Q: How can a small helical binder grip a site where greasy side chains and exposed strand backbone lie among charged groups? The target is a DUF370 domain-containing protein from Mitsuokella, and the binder has 80 residues.

Target sequence: MFLHLGSGVSVRTKDVIAIHDYTLFAAGDGIDYFGRLKEKKKIVDVTGGEDEPKSLVLTADLAYLSILSATTLANRTRLAWDKG

Starting binder: SARLESMAEDALESLRALAPKKVFEKIETAIRKMVELIGQPKSPERTREFEAAASELKKLAEKNPALIAGFNNLVEEFPN

Co-folded model of the target and the binder:
């Protein structure tokens, strides 16, 4: 099953580790965590370049910045929990 | 599996930094329980315990929408 992140990019839902609201990285311990994440993983911007990201999608290999909200993406993945 | 355990630890690392401490402790308990149960032989009790932990994680996610959420790899890896 695939999760669409925007800009024609999709990831396998089984590879999704976490989906976070992007605002979490603007304050507090999120700032330091985001710095560490940049050192560990390549971060891929799939927003299309003109809009501020709404979410970060953490996968096993990469992290993605998406214009879709964390709630929207999480709800798409949670349908597997309810319908499975 | 080693892959699932590694992914769970990455999730917990992010949530330790991003969630309030009390919320993180509950999330950690649920995630670690789900990972433990995935590694056990199938049984009705295992399924029941997994569903209880998954339900708790879902409630935590719904109450903390800014933090959330992508624990579907745990659900997709649970062989019923």
């Amino acid at each position: 099953m695939f999760l669409h992140l925007g800009s024609g990019v999709s990831v396998r839902t089984k590879d999704v580790i976490a989906i976070h609201d992007y605002t979490l990285f603007a304050a507090g311990d999120g700032i330091d965590y985001f710095g560490r994440l940049k050192e560990k993983k390549k971060i891929v911007d799939v927003t299309g370049g003109e809009d501020e990201p709404k979410s970060l999608v953490l996968t096993a290999d990469l992290a993605y910045l998406s214009i879709l909200s964390a709630t929207t993406l999480a709800n798409r993945t949670r349908l597997a929990w309810d319908k499975g | 599996s080693a892959r699932l355990e590694s992914m769970a630890e990455d999730a917990l690392e992010s949530l330790r930094a991003l969630a309030p401490k009390k919320v993180f402790e509950k999330i950690e308990t649920a995630i670690r329980k789900m990972v433990e149960l995935i590694g056990q032989p199938k049984s009705p009790e295992r399924t029941r315990e997994f569903e209880a932990a998954a339900s708790e994680l879902k409630k935590l996610a719904e109450k903390n929408p800014a933090l959330i959420a992508g624990f579907n790899n745990l659900v997709e890896e649970f062989p019923n």

A: It has to cover the greasy surface while giving buried polar groups partners. All structures and outcomes here are computed by a structure prediction model, not measured.

Q: The first step swaps the binder's S14, which hydrogen-bonds to target H20 and rests against H20 and Y33. Would S14→L be expected to raise or lower binding?

A: Lower it sharply, most likely. Leucine touches both rings and reaches target F25, but cannot make the hydrogen bond, which probably matters more.

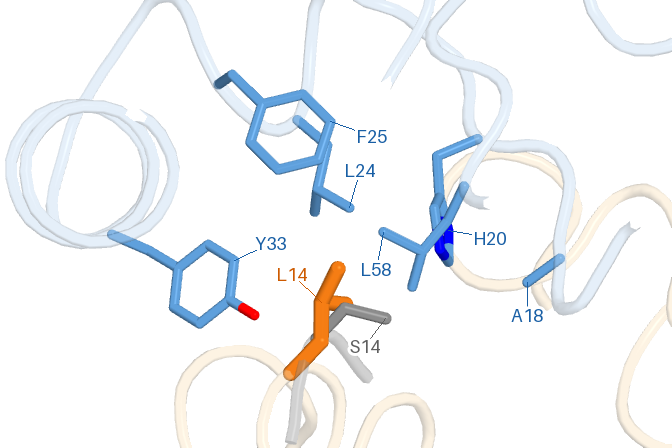
S14→L near target H20, F25 and Y33, with the old side chain gray, the new one orange and target residues blue. Here and below, any dashes link polar atoms that lie close in one sampled model; the text goes by what most predictions agree on, which may be fewer bonds.

Q: Binder L18 lies against target H20, L24 and F25, while E77 grazes target K14. Is L18→E/E77→R predicted to strengthen or weaken binding?

A: To weaken it greatly, with no reliable placement of the binder. Burying a carboxylate against greasy residues is a plausible cause, though either swap could contribute.

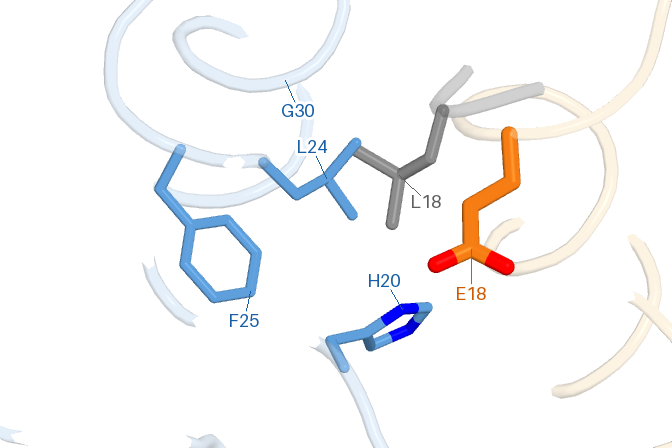
L18→E near target H20, L24 and F25.

Q: What does S14→A do to affinity, given serine's bond to target H20?

A: It lowers predicted affinity. Alanine touches only target Y33. Since even a small replacement suffers, the hydroxyl itself seems valuable.

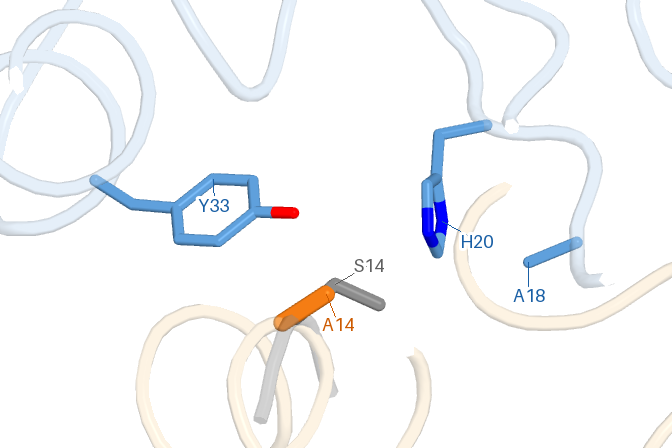
S14→A near target A18, H20 and Y33.

Q: Binder M7 covers target D15 and I17, and L67 leans on target L24. Claim: M7→F/L67→S binds better than the best design so far. Agree?

A: Disagree; it is predicted to be about equal. Phenylalanine keeps methionine's partners, perhaps enough to stand in for it, while serine only brushes target I19 and H20.

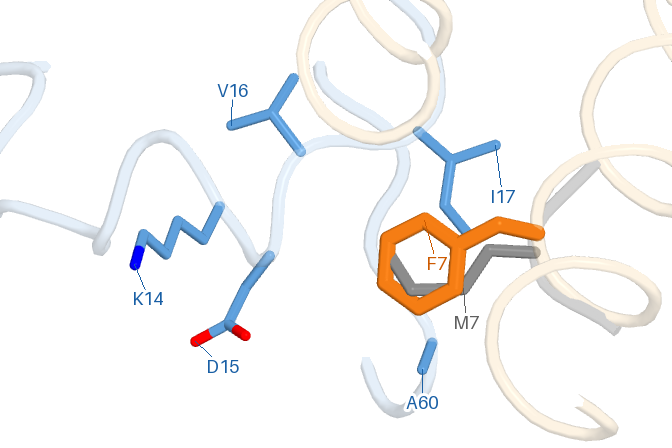
M7→F near target D15 and I17.

Q: Binder I68 touches target A74, and F71 touches target W81. Would you keep I68→V/F71→L or drop it?

A: Keep it; predicted binding improves, making this the best design so far. V68 retains A74 and adds packing and a backbone hydrogen bond with target I19. L71 meets target I17, and binder N72 gains a hydrogen bond to W81. The smaller pair may let helix 4 settle closer.

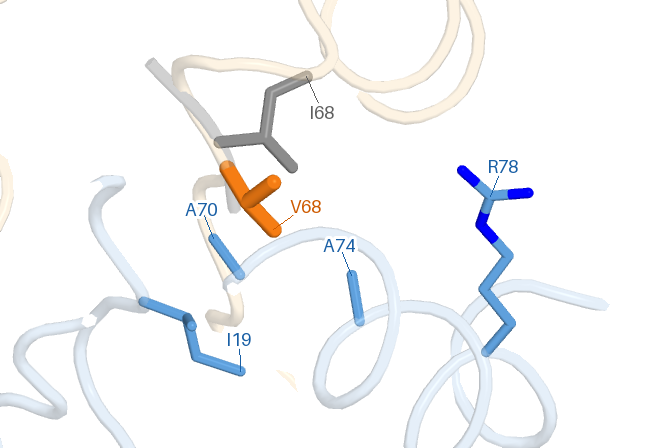
I68→V near target I19, A74 and R78.

Q: Binder S14 bonds to target H20, and L57 rests on target W81. Should S14→N/L57→I raise or lower binding?

A: Lower it steeply, most likely, and the modelled arrangement becomes uncertain. Asparagine may lack serine's geometry despite being polar, but L57→I could share the blame.

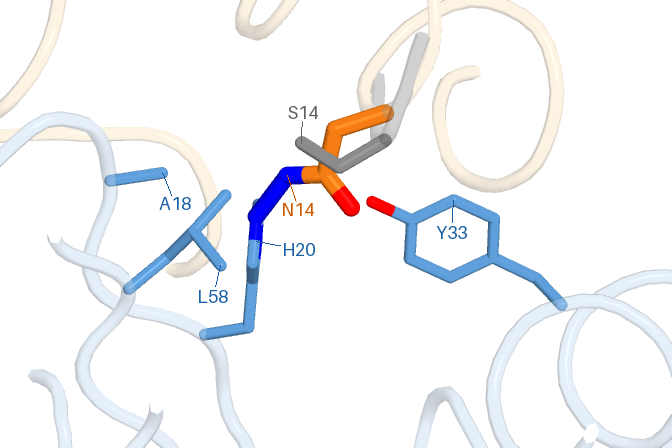
S14→N near target H20 and Y33.

Q: Binder G70 only skims target V16 through I19, and W81. Is G70→F predicted to strengthen or weaken binding?

A: To strengthen it greatly, so it is carried forward. The ring lies on target I17, probably filling space that glycine leaves empty. Nearby contacts shift too: binder A66 moves its backbone hydrogen bond from target D21 to I19, and A61 replaces L57 against W81.

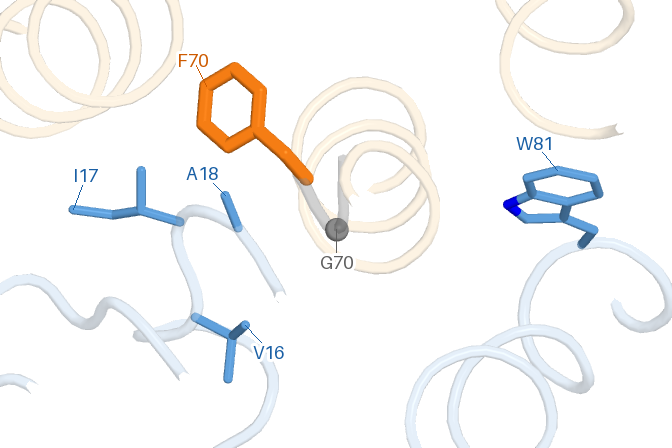
G70→F near target V16, I17, A18 and W81.

Q: Binder L15 touches target H20, and F70 covers target I17. What does L15→Y/F70→L do to affinity?

A: Predicted affinity falls. Tyrosine keeps H20 and adds target A18, but L70 hardly reaches V16 and I17, and some packing on W81 disappears. Losing the ring is a plausible, unisolated cause.

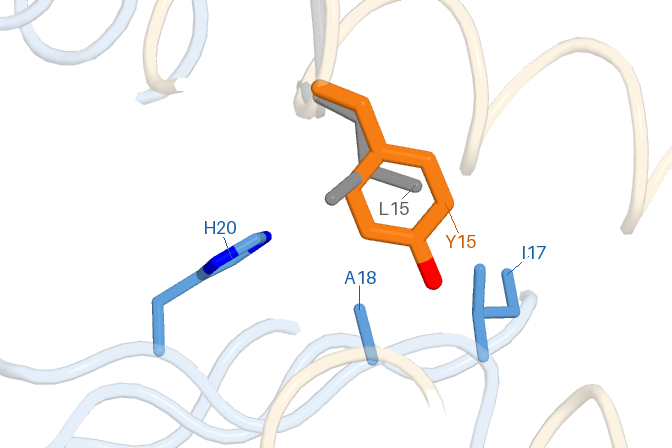
L15→Y near target I17, A18 and H20.

Q: Binder A11 grazes target I17; E13 touches target Y33 and forms salt bridges with R36 and K40. Claim: A11→G/E13→Y is an improvement. Agree?

A: Disagree; the prediction is about level. Glycine still grazes I17, while tyrosine rests on Y33 and R36 and hydrogen-bonds to R36, possibly offsetting the lost salt bridges.

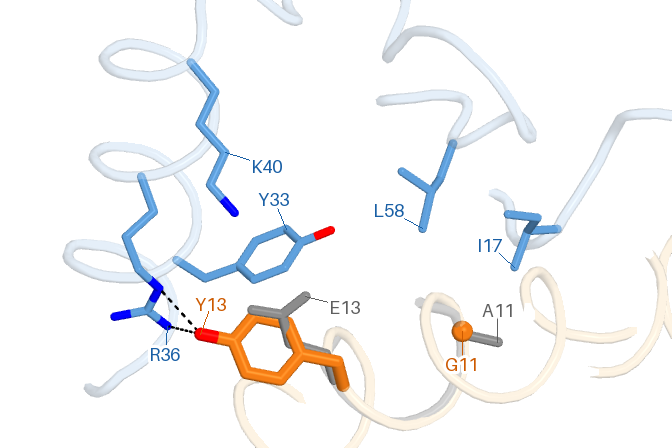
A11→G/E13→Y near target I17, Y33, R36 and K40.

Q: S14→Y replaces the serine bonded to target H20. Keep or drop?

A: Drop it; predicted binding suffers. Tyrosine touches H20 and Y33 without the hydrogen bond, its hydroxyl presumably sitting too far out. New salt bridges elsewhere do not compensate.

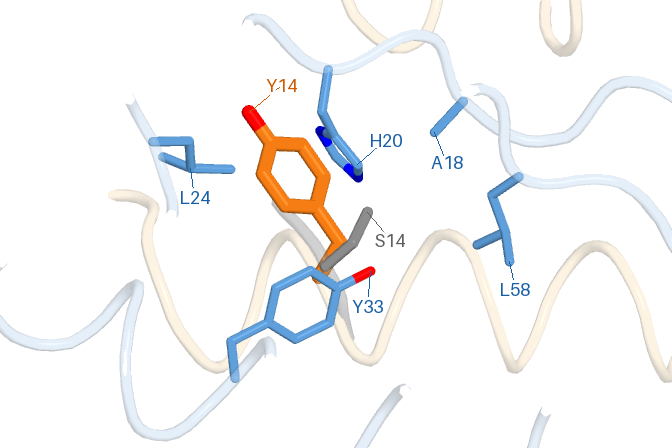
S14→Y near target H20, L24 and Y33.

Q: Binder R3 pairs with target D15, and K58 lies on target W81. Would R3→H/K58→M be expected to raise or lower binding?

A: Neither, most likely, so it is set aside. Histidine only brushes target D15 and A60, and methionine finds no lasting partner, suggesting the original contacts contribute little.

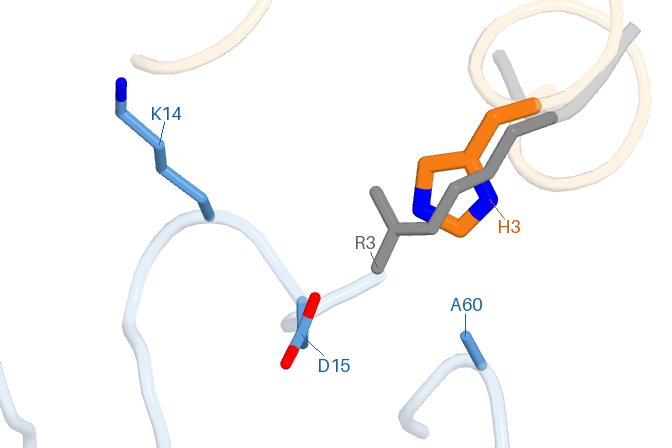
R3→H near target D15 and A60.

Q: Binder A17 touches target D29 and Y33, and L71 now sits on target W81. Is A17→D/L71→I predicted to strengthen or weaken binding?

A: Neither. Isoleucine keeps W81. Aspartate gains a salt bridge with target R36, but binder E13 loses its own, and D29 brings a like charge close. These effects may cancel.

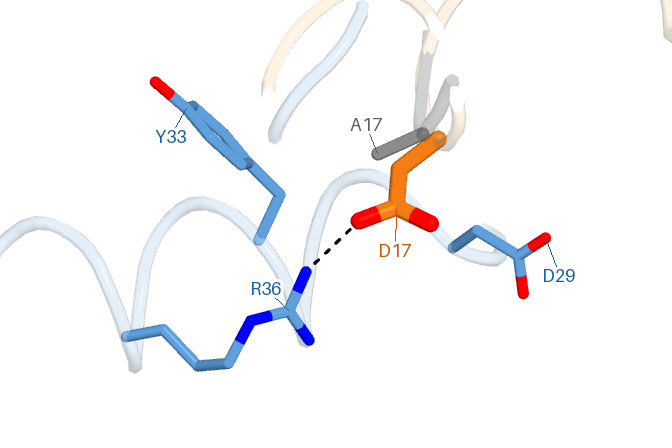
A17→D near target D29, Y33 and R36.

Q: Binder V68 nestles against target A74, R78 and W81, and S14 bonds to target H20. What does S14→A/V68→Q do?

A: It reduces predicted affinity. Alanine retains only target Y33, and glutamine only A74. S14→A already hurts by itself, so glutamine's share is unclear.

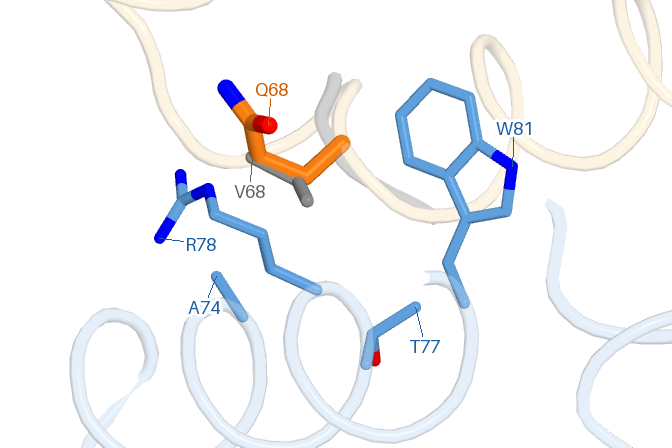
V68→Q near target A74, R78 and W81.

Q: Binder E13 contacts target Y33, R36 and K40. Claim: E13→Q beats the best design so far. Agree?

A: Disagree; modelled binding is about the same. Glutamine merely skims Y33 and K40. The lost salt bridges may be worth little because water competes for such charges.

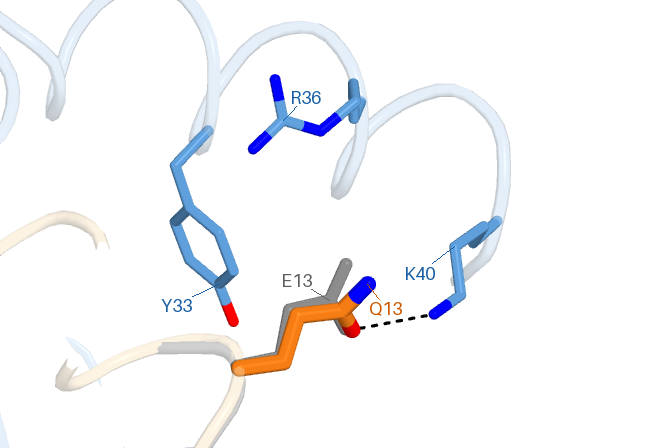
E13→Q near target Y33, R36 and K40.

Q: Binder A66 makes a backbone hydrogen bond with target I19, and F70 covers target I17. Keep or drop A66→R/F70→M?

A: Drop it; predicted binding suffers badly. Arginine lies on target H20 with the backbone bond gone, and methionine scarcely meets I17. Either loss could loosen helix 4.

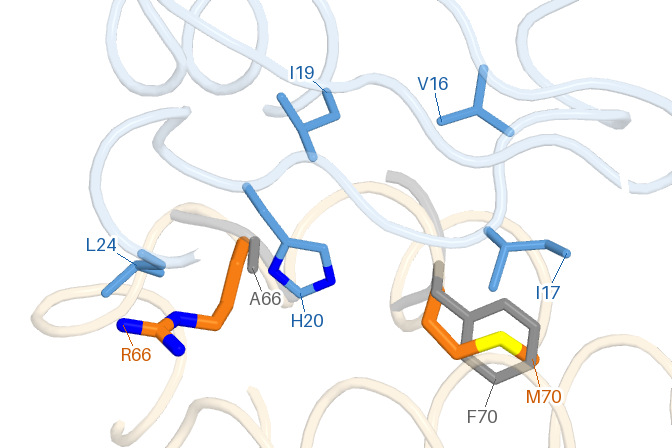
A66→R/F70→M near target I17, I19 and H20.

Q: Binder M7 spans target D15 and I17. Should M7→V raise or lower binding?

A: Lower it, most likely. Valine keeps I17 but misses D15. Methionine and phenylalanine both reach D15, so length probably counts, and valine is also less comfortable in helices.

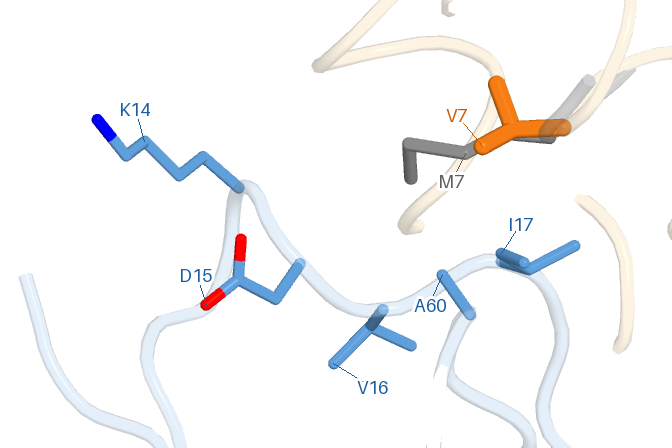
M7→V near target D15 and I17.

Q: Binder D10 rests on target I17, which A11 only grazes. Is D10→E/A11→L predicted to strengthen or weaken binding?

A: To strengthen it, and this becomes the best design so far. Glutamate keeps I17 and forms a salt bridge with target K41, while leucine covers I17 and A18. Extra reach could help at either position.

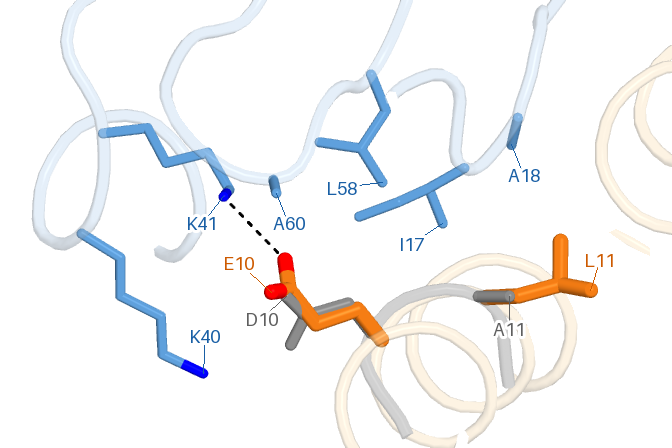
D10→E/A11→L near target I17, A18 and K41.

Q: Binder E13 contacts target Y33 and K40; N73 touches target K14 and hydrogen-bonds to the backbone of T13, K14 and V16. What does E13→N/N73→L do?

A: Nothing meaningful; predicted affinity holds steady. N13 barely reaches Y33, and leucine keeps only the packing on K14. The contacts don't explain why losing those bonds costs so little.

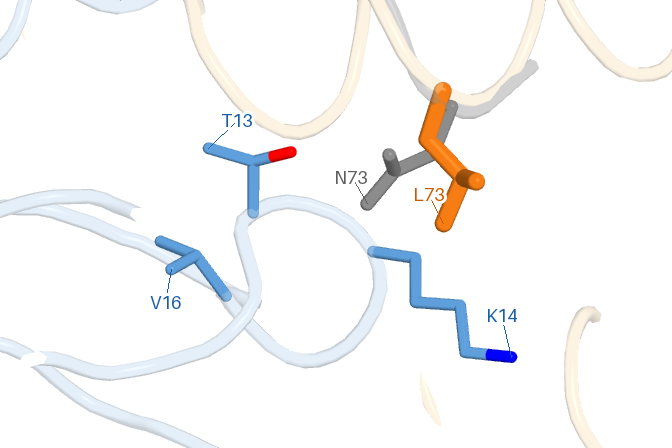
N73→L near target T13, K14 and V16.

Q: Binder L71 lies against target W81. Claim: L71→Y makes a better binder. Agree?

A: Disagree; it is predicted to be about equal, so leucine stays. Tyrosine also rests on W81, which apparently accepts several side-chain shapes.

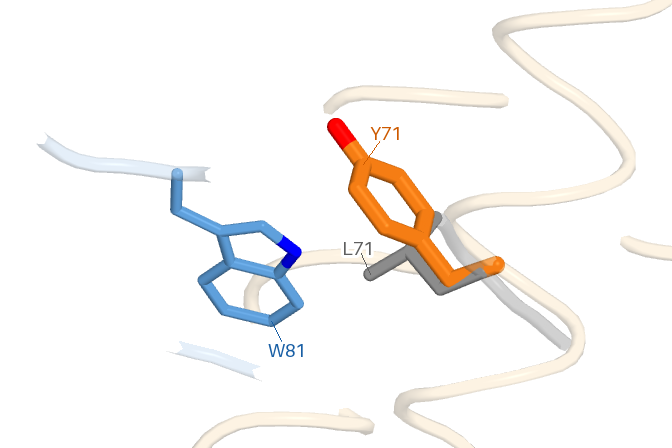
L71→Y near target W81.

Q: Which design comes out best overall?

A: The one carrying D10→E/A11→L/I68→V/G70→F/F71→L. It is predicted to bind far better than the start, with a confidently modelled interface.

Final binder: SARLESMAEELLESLRALAPKKVFEKIETAIRKMVELIGQPKSPERTREFEAAASELKKLAEKNPALVAFLNNLVEEFPN

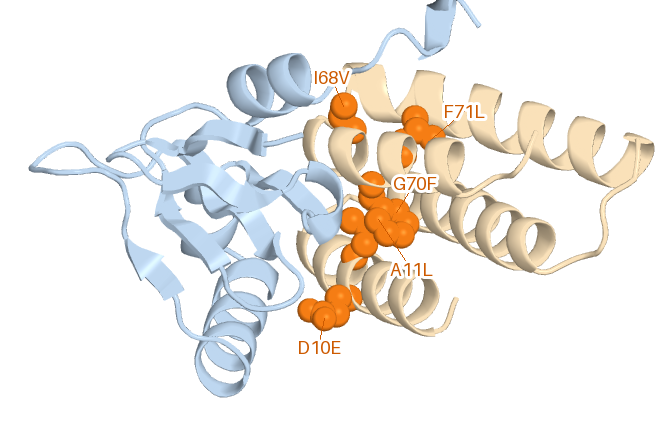
The final complex, with the target pale blue, the binder pale orange and side chains changed from the start as orange spheres.

Q: What does this target want from a binder?

A: The predictions favor hydrophobic cover for the target strand around I17, from binder F70, a long side chain at 7, and L11 together with E10, which reaches target K41. At target H20 they favor binder S14, small and hydrogen-bonding, with greasy L18 alongside against target L24 and F25. On helix 4, they favor A66 bonding to the backbone of target I19, and V68 and a sizeable hydrophobic residue at 71 against target W81.

The charges at binder positions 3, 13 and 58 appear negotiable. The predictions argue against replacing S14 or shortening M7 and, on the weaker evidence of paired swaps, against charge at 18, arginine at 66 or giving up the ring at 70.